# Editing a minibinder against a Sphingobium DUF6961 protein

The target is a DUF6961 family protein from Sphingobium, and the sequence used may be one domain of it. The binder is a 92-residue minibinder.

Target sequence: MPALTDCELWAIAAKVMDAEGDDVGEFLIERVHALTQAGDDEGVMMWLAVADRVQQLMLGKPRDPKEIN

Starting design: MSPEERRELQIAFILKAMFIYLMIQRKDKVEVELTIEGKPYYFVLRKLGENRWQATLKDEKRRVLKEVEVDSQGNQRIAQEKLKQAILEELA

Here is the predicted structure of the unmutated complex.
């Protein structure tokens, strides 16, 4: 599968934060377990990139005022 | 993907998720389970101070295999990288 673009990764990060709210950390922990059990290496890589963006949003909100989400 | 690359990604991901968890929940400790190369482990992440972080790796019987404390130097991602490298060295 082609890798997701930076824009798509930011959109997913924003959507996850909006959907999970205070549960986003628990959600990401469960994603590690599920992807590891499935042997889904590409999923691990993608969700690590998403988690990185979630962390950036939490540490430096708003870091990118041009980002619509 | 090599086993070494897979292990690094798994540890990087779980540590990042644990840091996010602690930030949101305003807690100073979280423990998770993670299976690495078919073997279960327990990871504990503790926030000991504003720039002090401790990770503990335990085997399936909860025996401590490694415990490391690092200074984040005002940047939480520095602590994440240092803890990842220390855990990878233990598992190597």
């Amino acid at each position: 599968m082609p890798a997701l673009t930076d824009c798509e990764l930011w959109a997913i990060a924003a959507k996850v934060m909006d959907a999970e709210g205070d549960d986003v950390g628990e959600f990401l922990i469960e994603r590690v377990h599920a992807l590891t059990q499935a042997g889904d290496d590409e999923g691990v890589m993608m969700w690590l990139a998403v988690a990185d963006r979630v962390q950036q949003l939490m540490l430096g909100k708003p870091r990118d005022p041009k980002e619509i989400n | 993907m090599s086993p070494e690359e897979r292990r690094e990604l798994q540890i990087a991901f779980i540590l990042k998720a644990m840091f996010i968890y602690l930030m949101i929940q305003r807690k100073d400790k979280v423990e998770v389970e993670l299976t690495i190369e078919g073997k279960p482990y327990y990871f504990v992440l503790r926030k000991l101070g504003e720039n002090r972080w401790q990770a503990t790796l335990k085997d399936e019987k909860r025996r401590v295999l490694k415990e490391v404390e690092v200074d984040s130097q005002g940047n939480q991602r520095i602590a994440q990288e240092k803890l990842k490298q220390a855990i990878l060295e233990e598992l190597a």

The starting design lays its first helix across a helical face of the target. Binder F13, A17 and I20 meet a hydrophobic patch that includes target L28, V32 and A51, while binder R6 and K16 form salt bridges with target D41 and D52. The binder's first strand runs past target H33, and its second helix reaches target D52 and Q55.

Every structure and outcome here is computed, and none is measured in an assay. Each trial edits the binder and is compared with the working design, the best one so far.

## 1. Q25E

Q25E improves predicted binding by a large margin. In the binder's first helix, Q25 donates a hydrogen bond to the backbone of target D22. Glutamate gives this up and brings a negative charge near target E26, which would normally be unfavorable. Elsewhere, binder L34 gains contact with target T36 and binder I14 loses target I29. These contacts do not explain the gain. Q25E is carried forward.

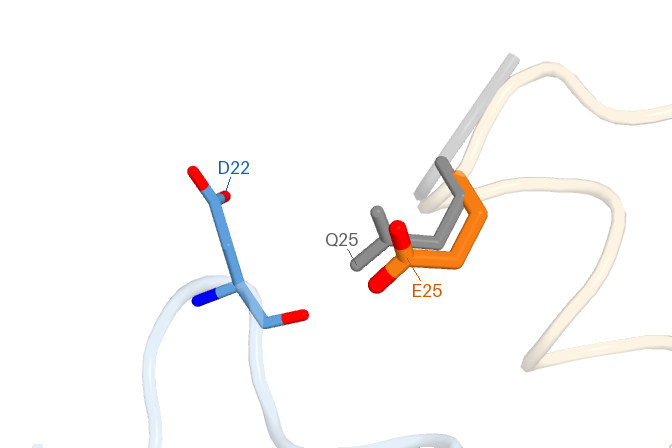
Q25E beside target D22, with the old side chain in gray, the new one in orange and target residues in blue. Only one of the repeated predictions is pictured each time, with dashes for its possible hydrogen bonds; only those that persist from model to model count as bonds in the text.

## 2. Q10Y and A17F

With Q10Y and A17F together, predicted binding is sharply reduced. Both sit in the first helix, where Q10 grazes target T36 and V44 and A17 rests against target L28 and I29. The variant cannot be placed reliably on the target. A ring may not fit where alanine's methyl group sits, but either edit could be responsible.

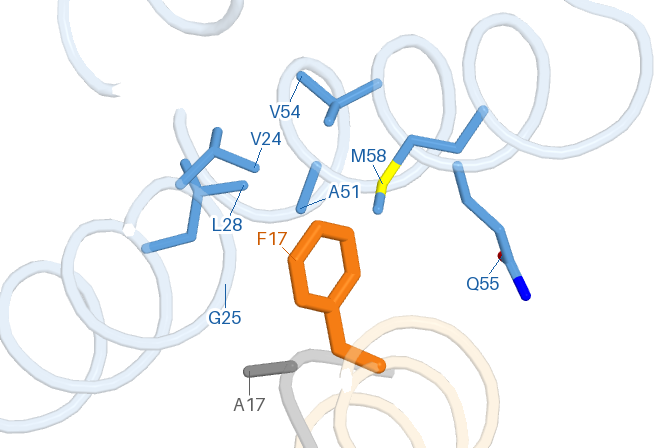
A17F with target L28, A51, V54 and M58.

## 3. L9V and A17L

The pair L9V and A17L also greatly reduces predicted binding. Valine shortens the first-helix side chain that touches target M45, while leucine enlarges the one facing target L28 and I29. No dependable binding arrangement emerges, and the two effects cannot be separated.

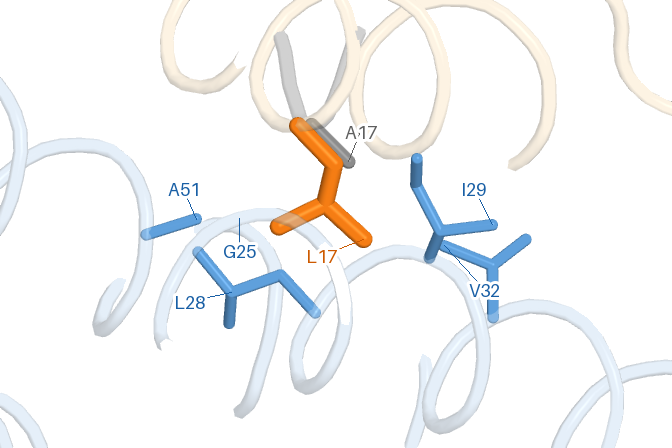
A17L near target L28, I29 and V32, with the variant laid onto the earlier design's pose.

## 4. A17D

A17D alone leaves predicted binding much reduced, with the binder's placement uncertain. Aspartate adds both size and charge against hydrophobic target L28 and I29, where there is probably little room and little water to stabilize a carboxylate.

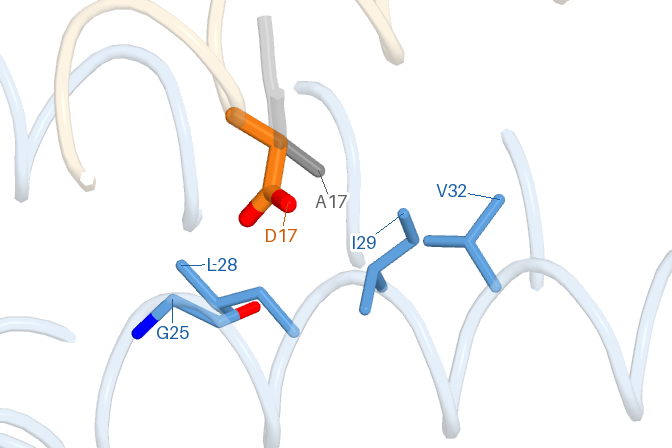
A17D with target G25, L28, I29 and V32.

## 5. A17Y

Under A17Y, predicted binding is severely reduced, and again no trustworthy pose appears. Tyrosine is uncharged, so charge cannot be the whole problem at this position. Limited space beside target L28 and I29 is the likelier common cause.

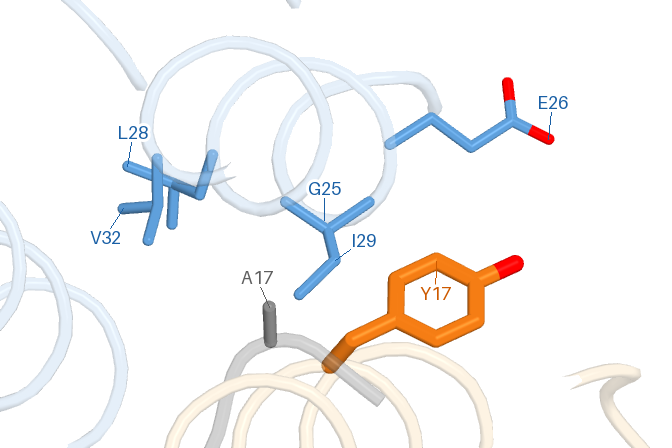
A17Y with target L28, I29 and V32.

## 6. L34I

L34I reduces predicted binding. On the binder's first strand, L34 leans against target T36, whereas isoleucine only brushes target H33. Binder I14 regains target I29, but this does not compensate. Isoleucine branches closer to the backbone than leucine, so equal size may not give equal reach.

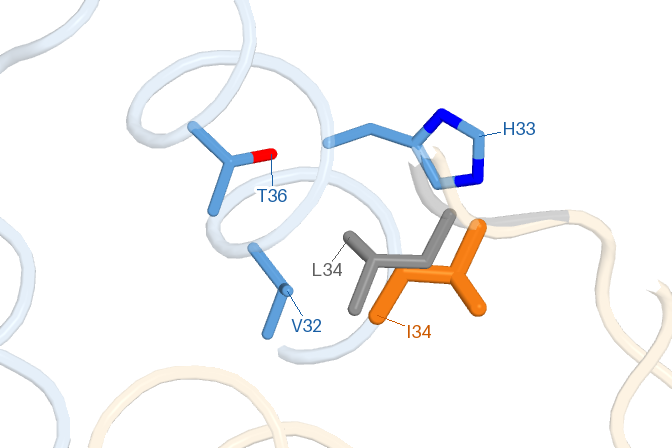
L34I with target V32, H33 and T36.

## 7. I14K

For I14K, predicted binding is heavily reduced. Lysine keeps this first-helix position in contact with target V32, but the nearby strand suffers: binder E33 loses its backbone hydrogen bond to target H33, and binder L34 leaves target T36. Isoleucine's hydrophobic bulk may support that edge of the interface in a way a flexible, charged chain cannot.

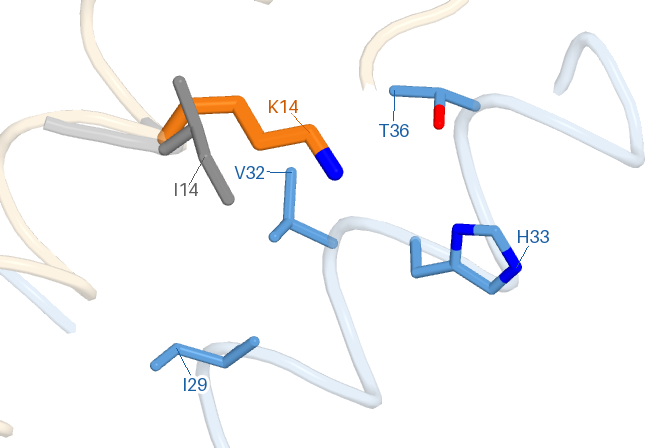
I14K with target I29, V32, H33 and T36.

## 8. F13Y

F13Y improves predicted binding. Binder F13 sits among target R31, V32, V44, W47, L48 and A51. Tyrosine keeps V32, W47 and L48 of these, touches target L28 and forms a hydrogen bond to its backbone. That polar anchor plausibly outweighs the lost contacts, which also include binder I14 with target V32 and binder L34 with target T36. The working design now carries Q25E and F13Y.

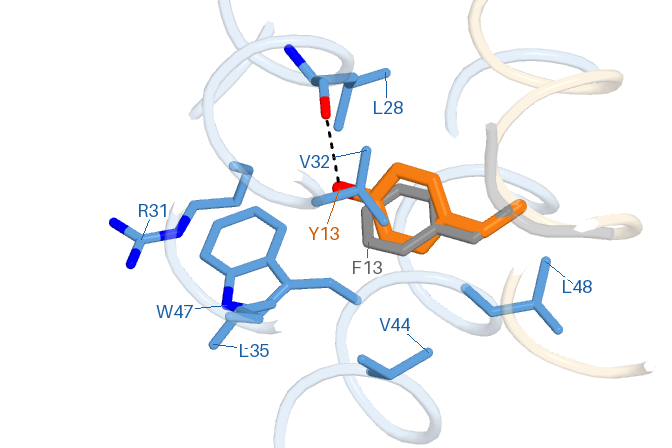
F13Y with target L28, V32, W47 and L48.

## 9. E33Q

Predicted binding is greatly reduced by E33Q. The backbone hydrogen bond from this strand position to target H33 gives way to a hydrogen bond with target Q37, and the binder shifts. Binder M1 leaves target D41 and M45, while binder R6 and Q10 move against M45. Glutamine has the same backbone as glutamate, so the charge may help position the strand indirectly.

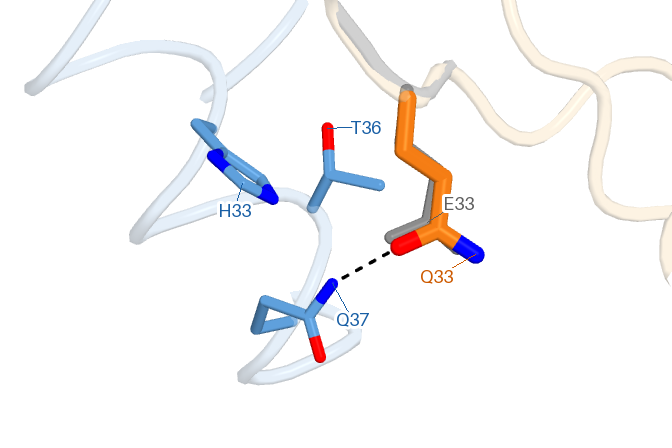
E33Q with target H33, T36 and Q37, with the old binder laid onto the new pose.

## 10. Y21H

Y21H leaves predicted binding essentially unchanged. In the first helix, Y21 lies against target G25, E26 and I29, which the smaller histidine only skims, and binder I14 picks up target I29. Close packing here seems dispensable, but with no gain the working design keeps tyrosine.

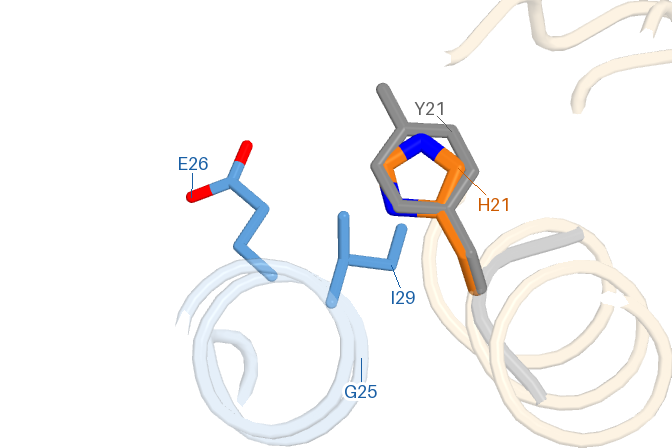
Y21H with target G25, E26 and I29.

## 11. K16Y

With K16Y, predicted binding is strongly reduced. Binder K16 lies along target L48 and A51, forms a salt bridge with target D52 and hydrogen-bonds to target Q55. Tyrosine touches all of them, but its only polar link is a hydrogen bond to D52. Binder I20 also loses target L28 and A51, and binder Q76 loses its hydrogen bond to Q55. The large ring may be disturbing its neighbors.

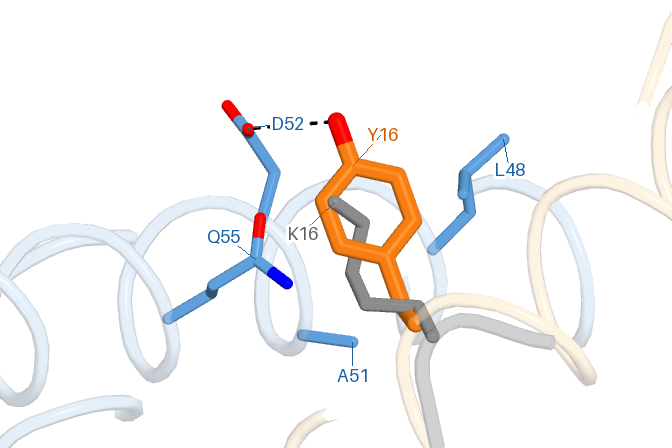
K16Y with target L48, A51, D52 and Q55.

## 12. Y13N and K16H

Together, Y13N and K16H improve predicted binding. Binder N13 gives up tyrosine's hydrogen bond to target L28 and touches only target V44 and L48. Binder H16 stays against L48 and replaces the salt bridge to target D52 with a hydrogen bond.

The pose shifts: binder Q10, I14 and A17 gain target T36, H33 and V32 respectively, while binder M1 loses its contacts. The more compact pair may let the helix settle differently, though neither edit can be credited alone. Both join Q25E in the working design.

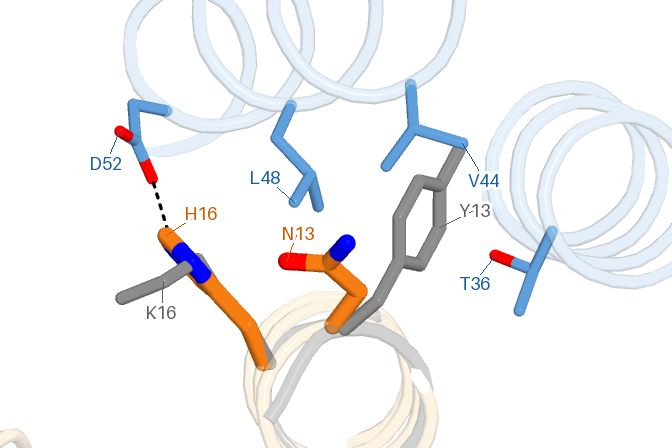
Y13N and K16H with target V44, L48 and D52, with the old binder laid onto the new pose.

## 13. I78E

After I78E, predicted binding is about the same. Neither side chain at this second-helix position makes lasting contact with the target, which fits the neutral result. A hydrogen bond appears between binder Y21 and target E26 without evident benefit, and the edit is not kept.

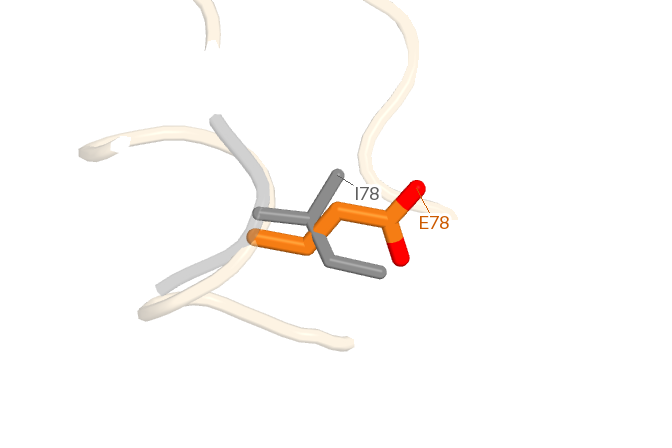
I78E, with no target residue close enough to be drawn.

## 14. I24M

I24M reduces predicted binding. Methionine keeps isoleucine's contacts with target V54, Q55 and M58 and extends to target L28. However, binder M23 and Q76 both lose their hold on Q55. The shorter, stiffer isoleucine may seat this part of the first helix better.

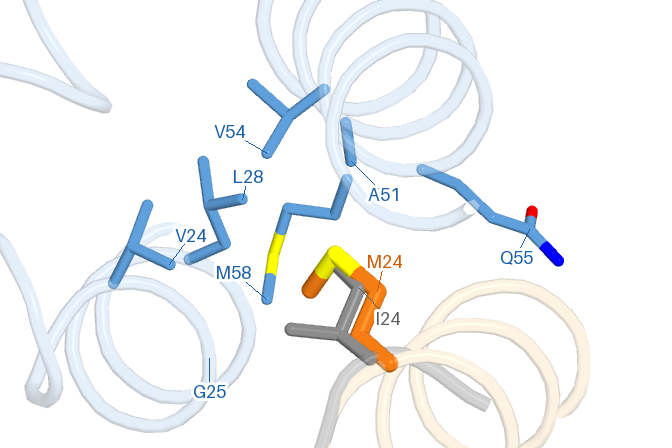
I24M with target L28, V54, Q55 and M58.

## 15. I20T and L34A

Combining I20T and L34A gives reduced predicted binding. Binder I20 spans target A51, D52 and Q55, while threonine reaches only A51. On the strand, alanine loses leucine's contact with target Q37. New hydrogen bonds from binder Y21 and R26 do not make up the difference. Lost hydrophobic surface is a plausible cause, but each edit's share is unknown.

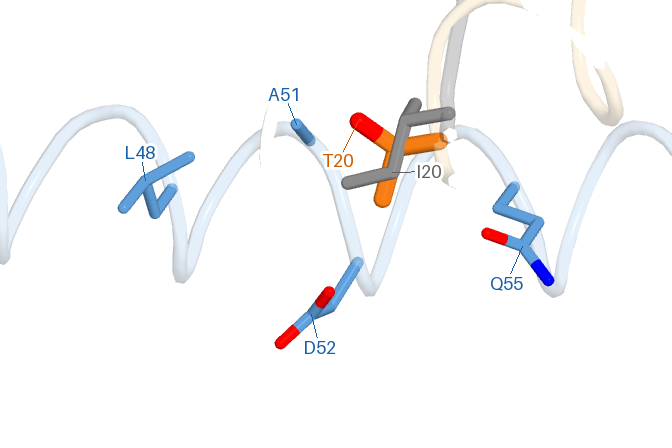
I20T with target L48, A51, D52 and Q55.

## 16. A17R

A17R leaves predicted binding drastically reduced. In the shifted pose, binder A17 faces target V32, and with arginine there the complex has no reliable arrangement. A long, charged side chain apparently suits neither the space nor its hydrophobic surroundings.

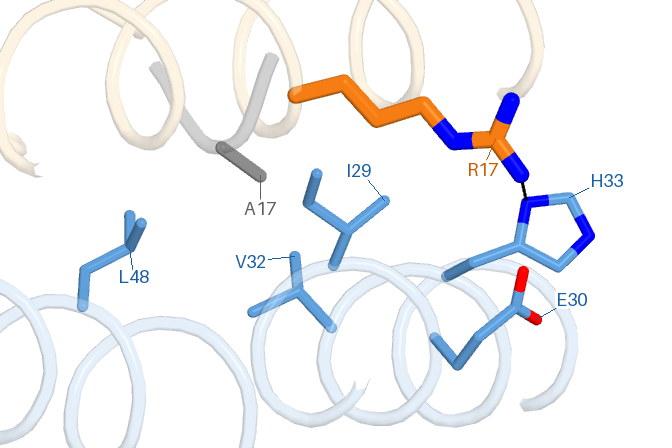
A17R with target I29, V32, H33 and L48.

## 17. I14A

Predicted binding is reduced with I14A. Binder I14 touches target H33, which alanine does not reach. Binder V32 loses H33 too, and binder Q10 leaves target T36. As with lysine at this position, removing isoleucine seems to loosen the contacts around it.

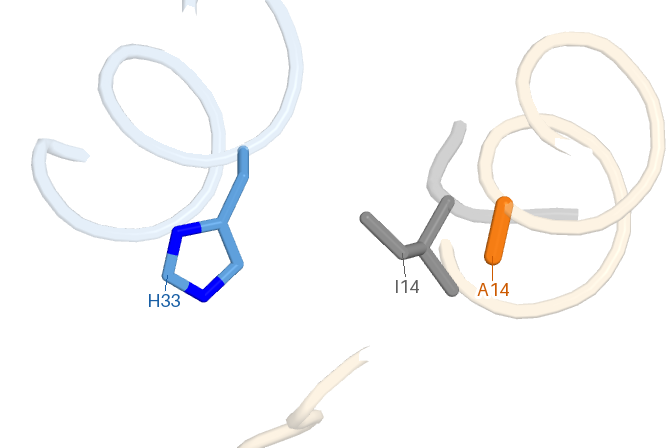
I14A beside target H33.

## 18. A17L

A17L, this time alone and in the current working design, reduces predicted binding. The binder still docks, and leucine touches target L28, I29 and L48 as well as alanine's partner V32. Yet binder I14, H16 and M23 lose target H33, L48 and Q55 respectively. The extra bulk probably gains local contact at the expense of the helix's overall fit.

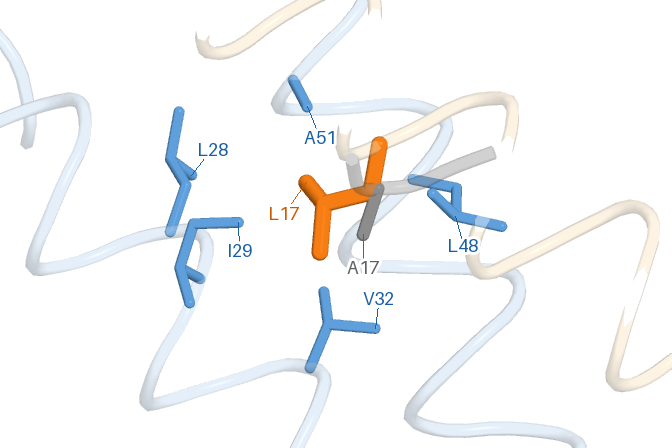
A17L with target L28, I29, V32 and L48.

## What this target wants from a binder

The best design comes from trial 12 and differs from the start by F13N, K16H and Q25E. Its modelled interface is confident, and its predicted binding is greatly improved over the start.

Final design: MSPEERRELQIANILHAMFIYLMIERKDKVEVELTIEGKPYYFVLRKLGENRWQATLKDEKRRVLKEVEVDSQGNQRIAQEKLKQAILEELA

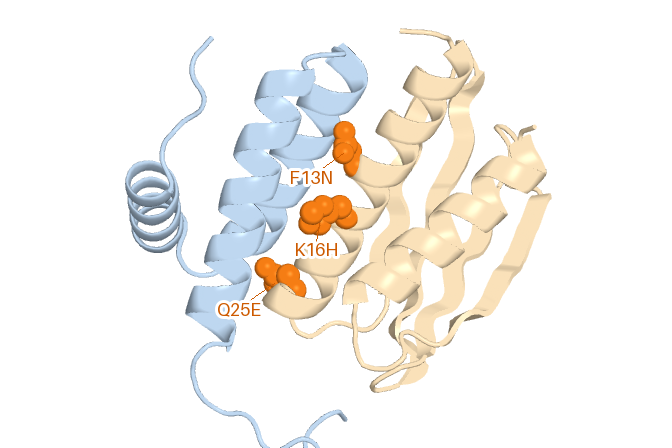
The final complex, with the target in pale blue, the binder in pale orange and side chains that differ from the start as orange spheres.

The predictions favor a closely seated first helix with alanine at binder position 17, facing target V32. Hydrophobic, branched side chains flank it: binder I14 against target H33, I20 over target A51 and Q55, and I24 against target V54 and M58. Support for I20 comes only from a paired edit.

Polar residues complete the modelled interface. Binder N13 and H16 are favored as a pair beside target L48 and D52, and binder R6 and Q76 engage target D41 and Q55. Glutamate is preferred to glutamine at binder positions 25 and 33, for reasons the contacts leave unclear. The strand makes backbone hydrogen bonds to target H33 and Q37, with leucine favored at binder position 34. Binder positions 21 and 78 tolerate the substitutions tried.

The predictions argue against anything larger than alanine at binder position 17, lysine or alanine at 14, tyrosine at 16 and methionine at 24. On this surface, a side chain that touches more of the target can still lower predicted binding when its neighbors lose their grip.